Biochemist: The target is a DUF4936 family protein from a Rhodocyclaceae bacterium: MPGNGSELYIYYRLQPDALQALLPALREIQAALAADHGCRAALRRRRDDDTVMEIYSGLADPTALLVDLDARLDRIGFSRHLAADSGRHVERFECV

The starting binder is a nanobody, numbered sequentially along its chain: QVQLQESGGGLVQPGGSLRLSCAASGFTFSDDNMYWVRQAPEKGLEWVSTISPDGSRTYYKDSVKGRFTVSRDNAKNTLYLQMNSLKPEDAAQYYCAKIQLFRPPGARSEQYRVYRGQGTQVTVSS

The predicted pose of the binder on its target:
């Protein structure tokens, strides 16, 4: 089941300067998810605004990752850092 | 509204067994993947197991493979976790969970929401 190639792209806008405050915790969360789910994780920021993209690839069960991710984000109070008009948008892809 | 209620936790000795249940309501249970997750004191939440809507596919965290079995009874809207050969490191609050993907009005992309019950405690002590 590992290596089926499913990918998740999750993006959102944060309050100004929130990324710098969150970055260490987000990196720890991504490392733990990569280890537990056998996936690769990356984090990107758009140059012109505070849009952040989380990328998870090589997933056998992308929805299992989302359950785990949501719990870890809740523990650090992530949602209070989102821009008022933003949620966590998800795009699902499969390897072709 | 979505409701999930776990039960069946308790105190067991190492090597013992427990069977957890999760009663589900407020959604079409047979349409969704279901998940077991757990949290030990002062630890993060840990994914344990996944089961597909019809029960035909199951997935486990490596440390529980061969010891835990997830199953579901769609006629009773109930999810189960049979836990055998329990170890002290399995002690935790266990939760069942589901994900709902949705598209808010006017949005071009999906968002997600995770539902979890209140959990049931599993304690393993010698």
């Amino acid at each position: 089941m590992p290596g089926n190639g499913s990918e998740l792209y999750i993006y959102y806008r944060l309050q100004p300067d929130a990324l710098q405050a969150l970055l260490p915790a987000l990196r720890e969360i991504q490392a733990a998810l990569a280890a537990d789910h056998g996936c690769r994780a990356a984090l990107r920021r758009r140059r012109d605004d505070d849009t952040v993209m989380e990328i998870y690839s090589g997933l056998a069960d992308p929805t299992a990752l989302l359950v785990d991710l949501d719990a870890r984000l809740d523990r650090i109070g992530f949602s209070r850092h989102l821009a008022a008009d933003s949620g966590r948008h998800v795009e699902r892809f499969e390897c072709v | 509204q979505v409701q999930l209620q776990e039960s069946g936790g308790g105190l067991v000795q190492p090597g013992g067994s427990l069977r957890l249940s999760c009663a589900a309501s407020g959604f079409t249970f047979s349409d969704d993947n279901m998940y077991w997750v757990r949290q030990a004191p002062e630890k993060g939440l840990e994914w344990v197991s996944t089961i597909s809507p019809d029960g035909s596919r199951t997935y486990y965290k490596d440390s529980v493979k061969g010891r835990f079995t997830v199953s579901r009874d769609n006629a009773k809207n109930t999810l189960y976790l049979q836990m055998n050969s329990l170890k002290p490191e399995d002690a935790a609050q266990y939760y069942c969970a589901k994900i709902q993907l949705f598209r808010p009005p006017g949005a071009r992309s999906e968002q997600y929401r995770v539902y979890r019950g209140q959990g049931t405690q599993v304690t393993v002590s010698s």

Where do they meet?

Structural biologist: The binder's Y35, W47, I99 and V114 cover a target helix around A64 and V67. Its CDR3 loop also follows the target's H89–R92 strand. Nothing here has been made or assayed; structures and outcomes alike are computed.

Biochemist: Can a variant with I99→H, S109→Y, E110→L and Q111→E out-bind the starting design?

Structural biologist: No, it is predicted to fall short. It has no reliable pose, so its contacts are unknown. Losing the salt bridge from binder E110 to target R92 may hurt, as may putting polar histidine beside target L66 and V67.

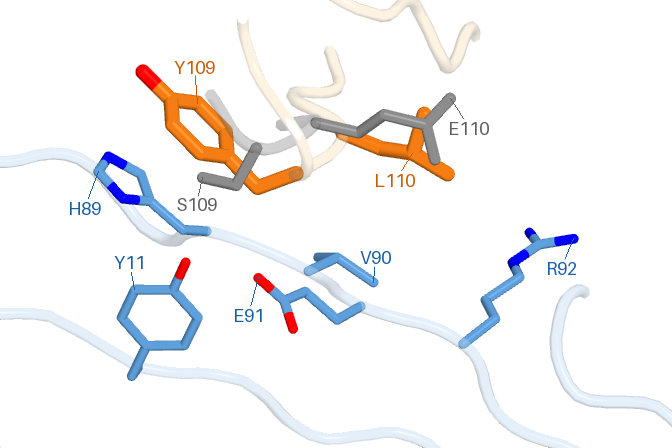
E110→L and S109→Y near target Y11, H89 and R92, with old side chains gray, new ones orange and target residues blue. Each close-up shows one of several predicted models, with close polar atoms joined by dashes; the text goes by what most predictions agree on, which may be fewer bonds.

Biochemist: I'm tempted to drop Y59→R with V114→R. Would I miss a better binder?

Structural biologist: No, predicted binding is about the same. Binder R59 hydrogen-bonds to target H37 and the D36 backbone, while R114 forms salt bridges with target D70 and D74. Lost packing against target T63, A64, L66 and V67 may cancel those gains.

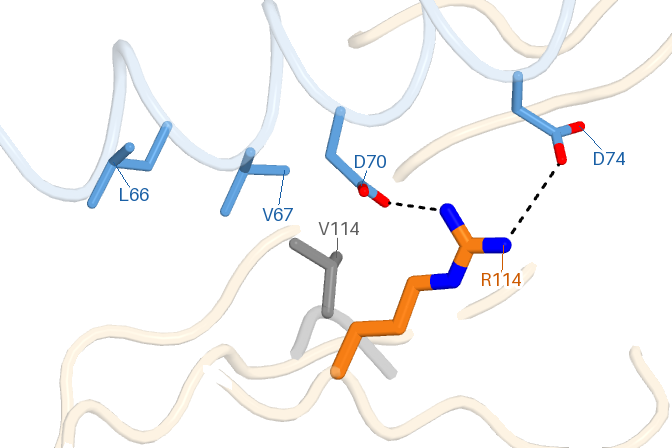
V114→R beside target V67, D70 and D74.

Biochemist: Following Y59→W, A97→D, I99→L and L101→R, how does the binder compare with the start?

Structural biologist: It is expected to bind worse, and its placement is uncertain. Binder A97 lies near target V67 and L101 rests on target R92, so the mutations may put one charge against a hydrophobic surface and another against a like charge.

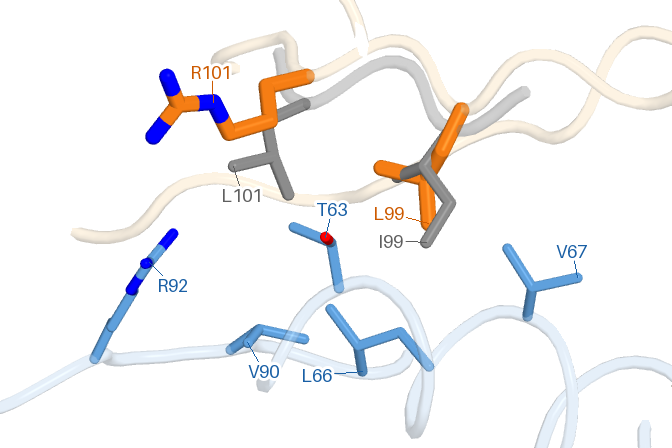
I99→L and L101→R with target T63, L66, V67 and R92.

Biochemist: Should the variant with Y35→F, T50→V, L101→V and Y112→W bind worse than the start?

Structural biologist: Yes, worse by prediction, with no trustworthy pose. It removes two hydroxyls near target A64, plus the tyrosine that hydrogen-bonds to target R88, but I cannot single out a cause.

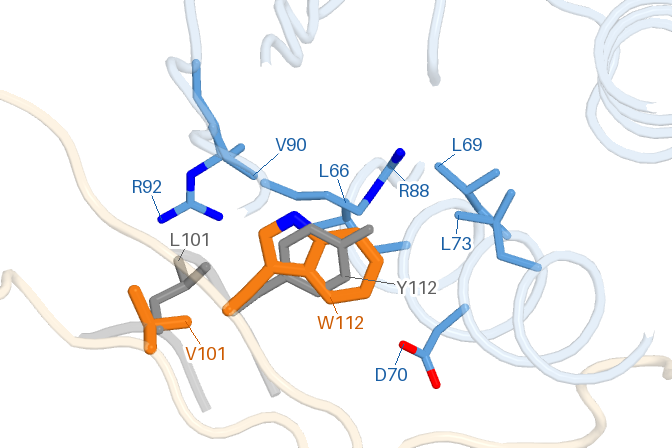
Y112→W and L101→V among target L66, R88, V90 and R92.

Biochemist: Is I99→L with Q111→I likely to strengthen binding?

Structural biologist: No, the pair is modelled as neutral. Leucine keeps isoleucine's contacts with target T63, L66 and V67, and binder I111 lies against target H89 as glutamine does. Both swaps seem tolerated.

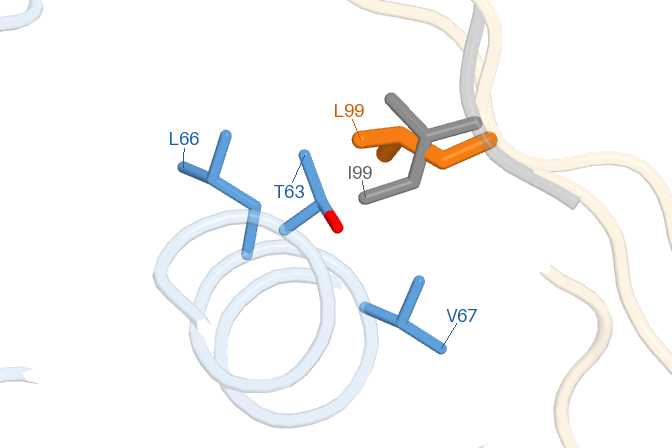
I99→L against target T63, L66 and V67.

Biochemist: Can L101→D with S109→N out-bind the start?

Structural biologist: No, the prediction is a tie. Binder D101 trades packing against target R92 for a salt bridge, and N109 keeps a hydrogen bond to target Y11. The new charge pair may only repay the cost of shedding water.

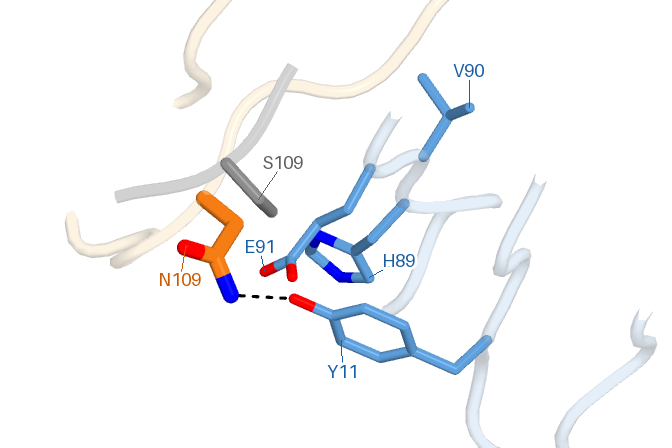
S109→N near target Y11, H89 and E91.

Biochemist: Would dropping P104→L with Q111→R mean missing a better binder?

Structural biologist: Yes, keep it; it is predicted to bind better and becomes the current lead. The longer R111 reaches target G87 as well as H89. Binder S109 gains packing against target H89 and E91, and binder K43 gains a backbone hydrogen bond to target R75. Position 104 makes no lasting contact, though removing proline could relax the loop, so either mutation may contribute.

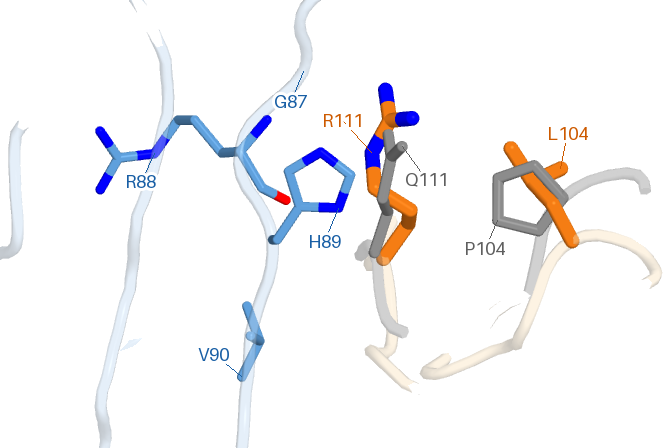
Q111→R and P104→L with target G87, R88 and H89.

Biochemist: After R57→K and L101→I, how does binding compare with the current lead?

Structural biologist: It is computed to be worse. Binder position 57 stays off the target, and I101 still meets target R92. Binder S109 loses its packing against target E91, but the contacts explain little here.

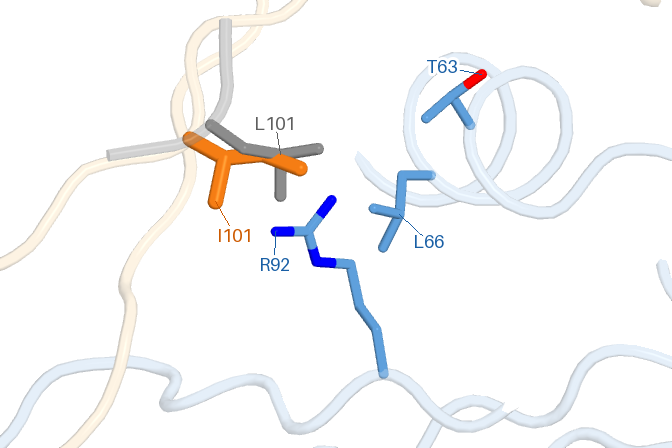
L101→I near target T63, L66 and R92.

Biochemist: Should S109→A with E110→L bind worse than the current lead?

Structural biologist: Yes, that is the prediction. Alanine cannot make serine's hydrogen bond to target H89. Leucine keeps the backbone pairing with target V90 but loses the salt bridge to R92. Hydrogen bonds to target D61 and R72 also disappear, and added packing apparently fails to compensate.

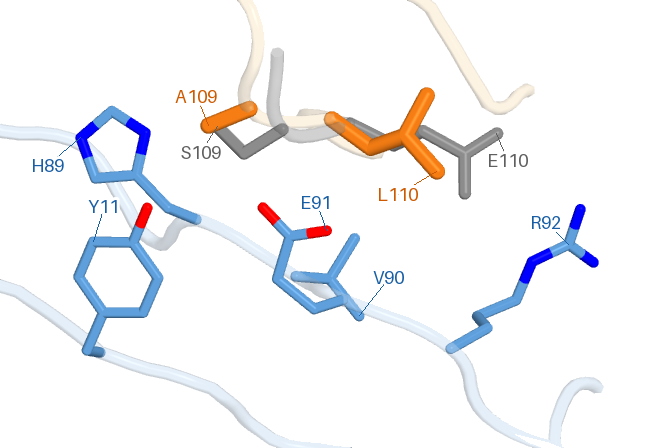
S109→A and E110→L along target H89, V90, E91 and R92.

Biochemist: Is A97→I with E110→T likely to strengthen binding?

Structural biologist: No, predicted binding is far weaker, and no dependable pose emerges. Threonine cannot supply glutamate's charge opposite target R92, and isoleucine may crowd target V67, which alanine only grazes.

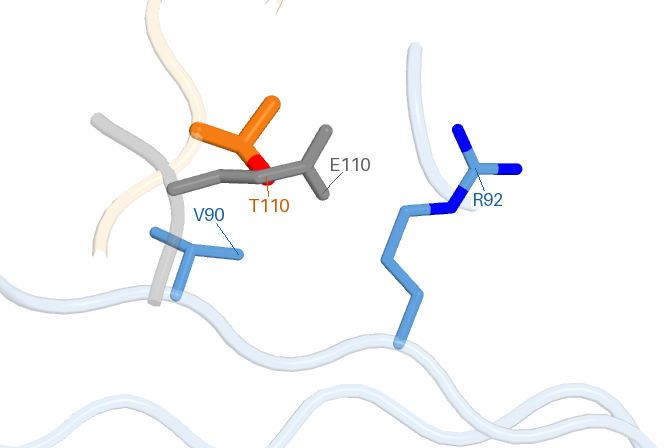
E110→T beside target V90 and R92.

Biochemist: Can N33→T, L101→F, L104→E and R111→Q together beat the current lead?

Structural biologist: No, they tie in the model. Binder F101 extends beyond target R92 to T63, L66 and V90, while Q111 retains arginine's contacts. The hydrogen bond to target R75 and packing against E91 are lost, perhaps offsetting the ring's wider reach.

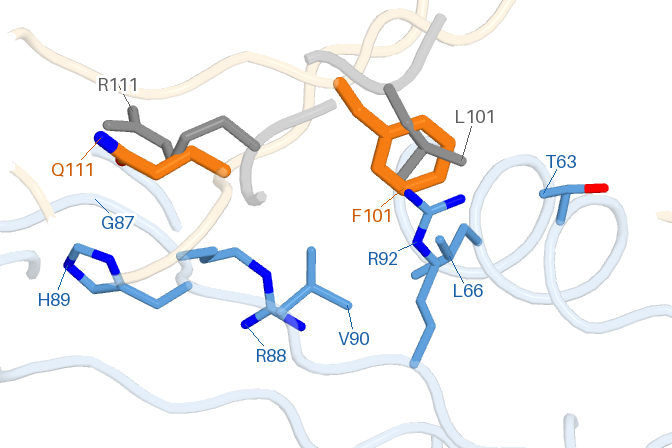
L101→F and R111→Q with target T63, L66, H89, V90 and R92.

Biochemist: I'm tempted to drop A107→E with Y112→N. Would I miss a better binder?

Structural biologist: Yes, predicted binding improves, and this becomes the current lead. The contacts do not show why. Binder E107 only brushes target H89, while N112 gives up tyrosine's packing against target L66 and V90 and its hydrogen bond to R88. Binder R111 also eases away from target G87.

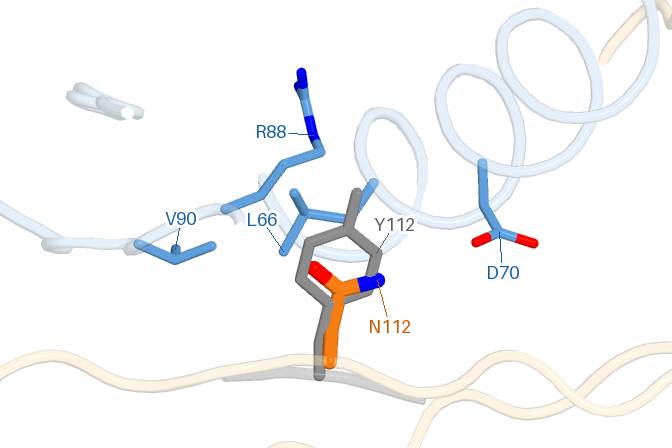
Y112→N near target L66, D70, R88 and V90.

Biochemist: Following D32→E, E107→S, R111→Q and N112→Y, how does the binder compare?

Structural biologist: It is predicted to bind far worse than the current lead. Tyrosine regains target L66, R88 and V90, and glutamine lies against target G87 and H89, while binder positions 32 and 107 remain largely unengaged. Binder L101 loses target R92. Added contacts evidently need not mean a better design.

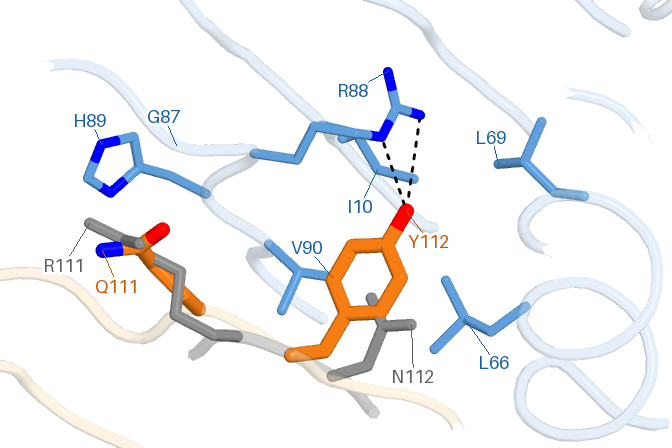
N112→Y and R111→Q among target L66, G87, R88, H89 and V90.

Biochemist: Should N33→M with R111→L bind worse than the current lead?

Structural biologist: Yes, far worse by prediction, with no credible placement. In the current lead, N33 skims target T63 and R111 skims target G87 through H89. Hydrophobic replacements may suit these lightly engaged positions poorly, but that is inference.

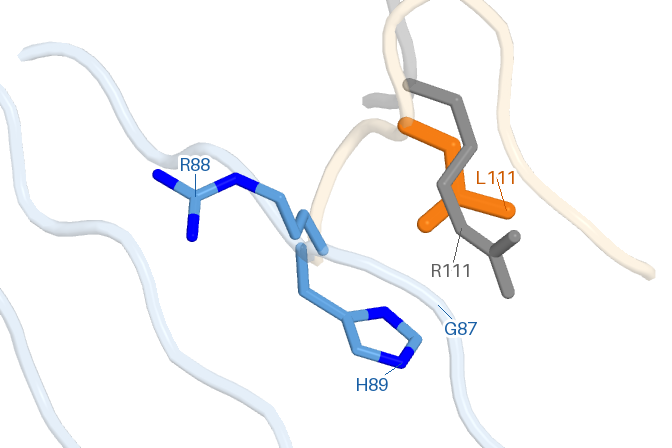
R111→L beside target G87, R88 and H89.

Biochemist: Is I99→L with N112→Y likely to strengthen binding?

Structural biologist: No, it is expected to weaken it. Leucine keeps the same helix contacts, and tyrosine again engages target L66, R88 and V90. Since I99→L appears in an earlier tie, suspicion falls on tyrosine, although its contacts reveal no fault.

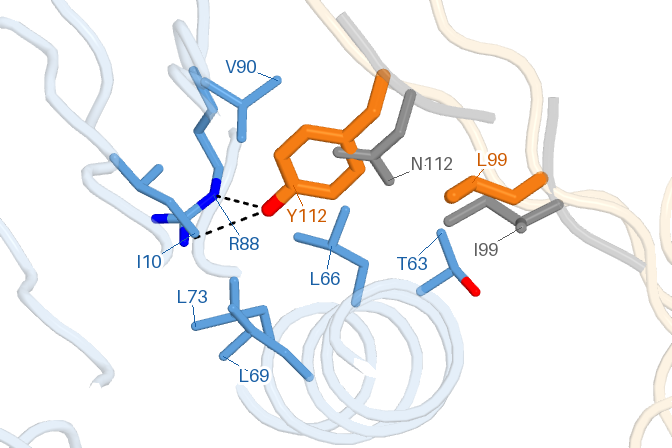
N112→Y and I99→L with target T63, L66, R88 and V90.

Biochemist: Can N33→K with E110→Y out-bind the current lead?

Structural biologist: No, it is predicted to fall far short. Binder K33 gains a salt bridge to target D61, while Y110 keeps the backbone bond to target V90 but loses the bridge to R92. Each variant replacing E110 fares worse, suggesting that its charge matters, though it is never changed alone.

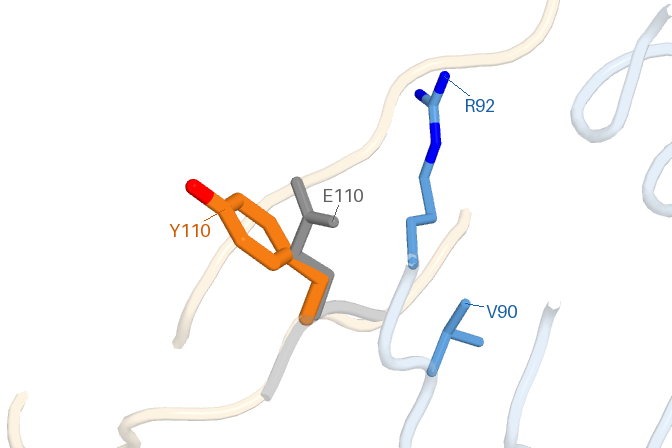
E110→Y next to target V90 and R92.

Biochemist: If I drop E107→K with R111→L, do I miss a better binder?

Structural biologist: No, drop it; computed binding declines sharply, and the pose is unresolved. It reverses one charge and removes another near target H89. Both variants with L111 fare badly, but I111 appears in an earlier tie, so hydrophobicity alone is an incomplete explanation.

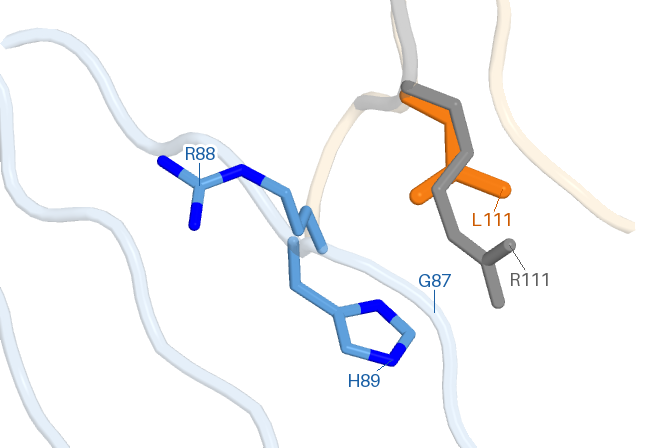
R111→L near target G87, R88 and H89.

Biochemist: Following N33→S, I99→L, L104→R and R111→Q, how does binding compare?

Structural biologist: It is modelled as far worse than the current lead, with little change in contacts to explain it. Binder L99 holds the same helix patch, Q111 grazes target G87 through H89 as arginine does, and S33 and R104 have no stable partner.

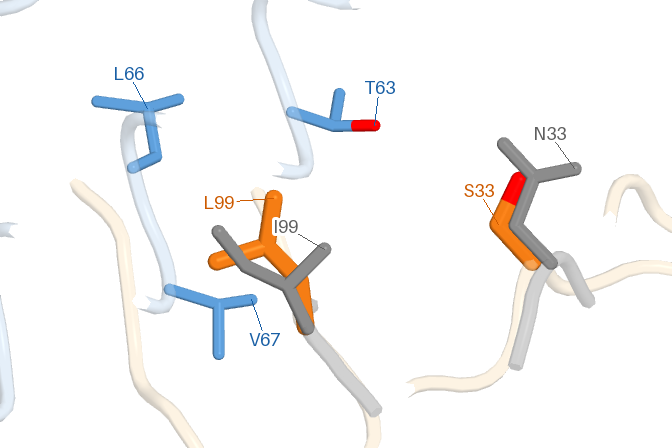
I99→L and N33→S with target T63, L66 and V67.

Biochemist: Should D32→E, N33→S, I99→L and F102→Y together bind worse than the current lead?

Structural biologist: No, this variant is predicted to bind better and becomes the current lead. Binder L99 still covers target T63, L66 and V67, and the other mutated residues make no persistent contact, so the gain is unexplained. It shares N33→S and I99→L with the previous variant, which points toward L104→R or R111→Q as the trouble there.

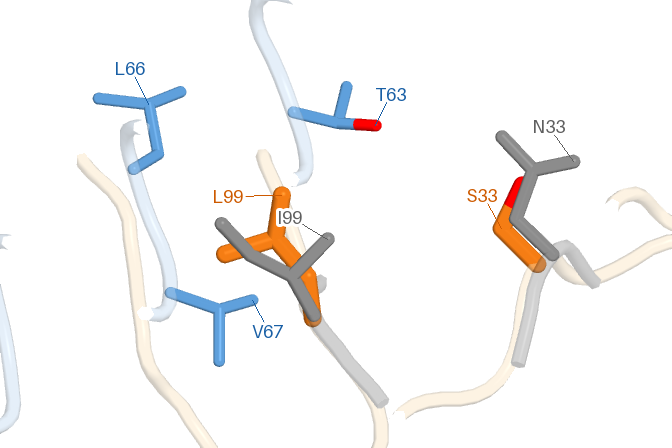
I99→L and N33→S shown with target T63, L66 and V67.

Biochemist: Which design is best overall?

Structural biologist: That last variant, which is predicted to bind far better than the start, with moderate confidence in its interface. It carries D32→E, N33→S, I99→L, F102→Y, P104→L, A107→E, Q111→R and Y112→N.

Its sequence is: QVQLQESGGGLVQPGGSLRLSCAASGFTFSDESMYWVRQAPEKGLEWVSTISPDGSRTYYKDSVKGRFTVSRDNAKNTLYLQMNSLKPEDAAQYYCAKLQLYRLPGERSERNRVYRGQGTQVTVSS

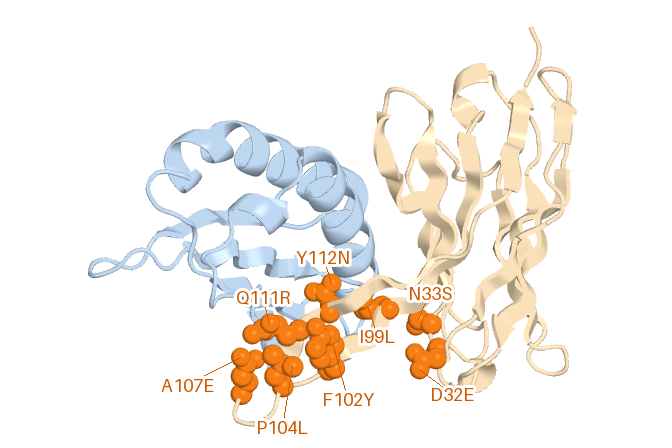
The whole final complex, with the target pale blue, the binder pale orange and side chains that differ from the start as orange spheres.

Biochemist: So what does this target want from a binder?

Structural biologist: The predictions favor aromatic and aliphatic cover for the target helix from T63 to A71, supplied by binder Y35, L45, W47, V114 and leucine or isoleucine at 99. Around that patch, binder K61 pairs with target D36, and binder K43 makes a backbone hydrogen bond to target R75.

Along the strand, they favor glutamate at binder 110, pairing its backbone with target V90 and its charge with R92, and a small polar residue at binder 109. Leucine at binder 101 rests on target R92; aspartate and phenylalanine there appear in ties.

They also lean toward binder L104, E107, R111 and N112, which touch the target little and might act through loop shape. These mutations arrive in pairs, so individual credit is uncertain. The changes to avoid appear to be replacing E110, putting leucine at 111, and restoring tyrosine at 112 just because it makes more contacts.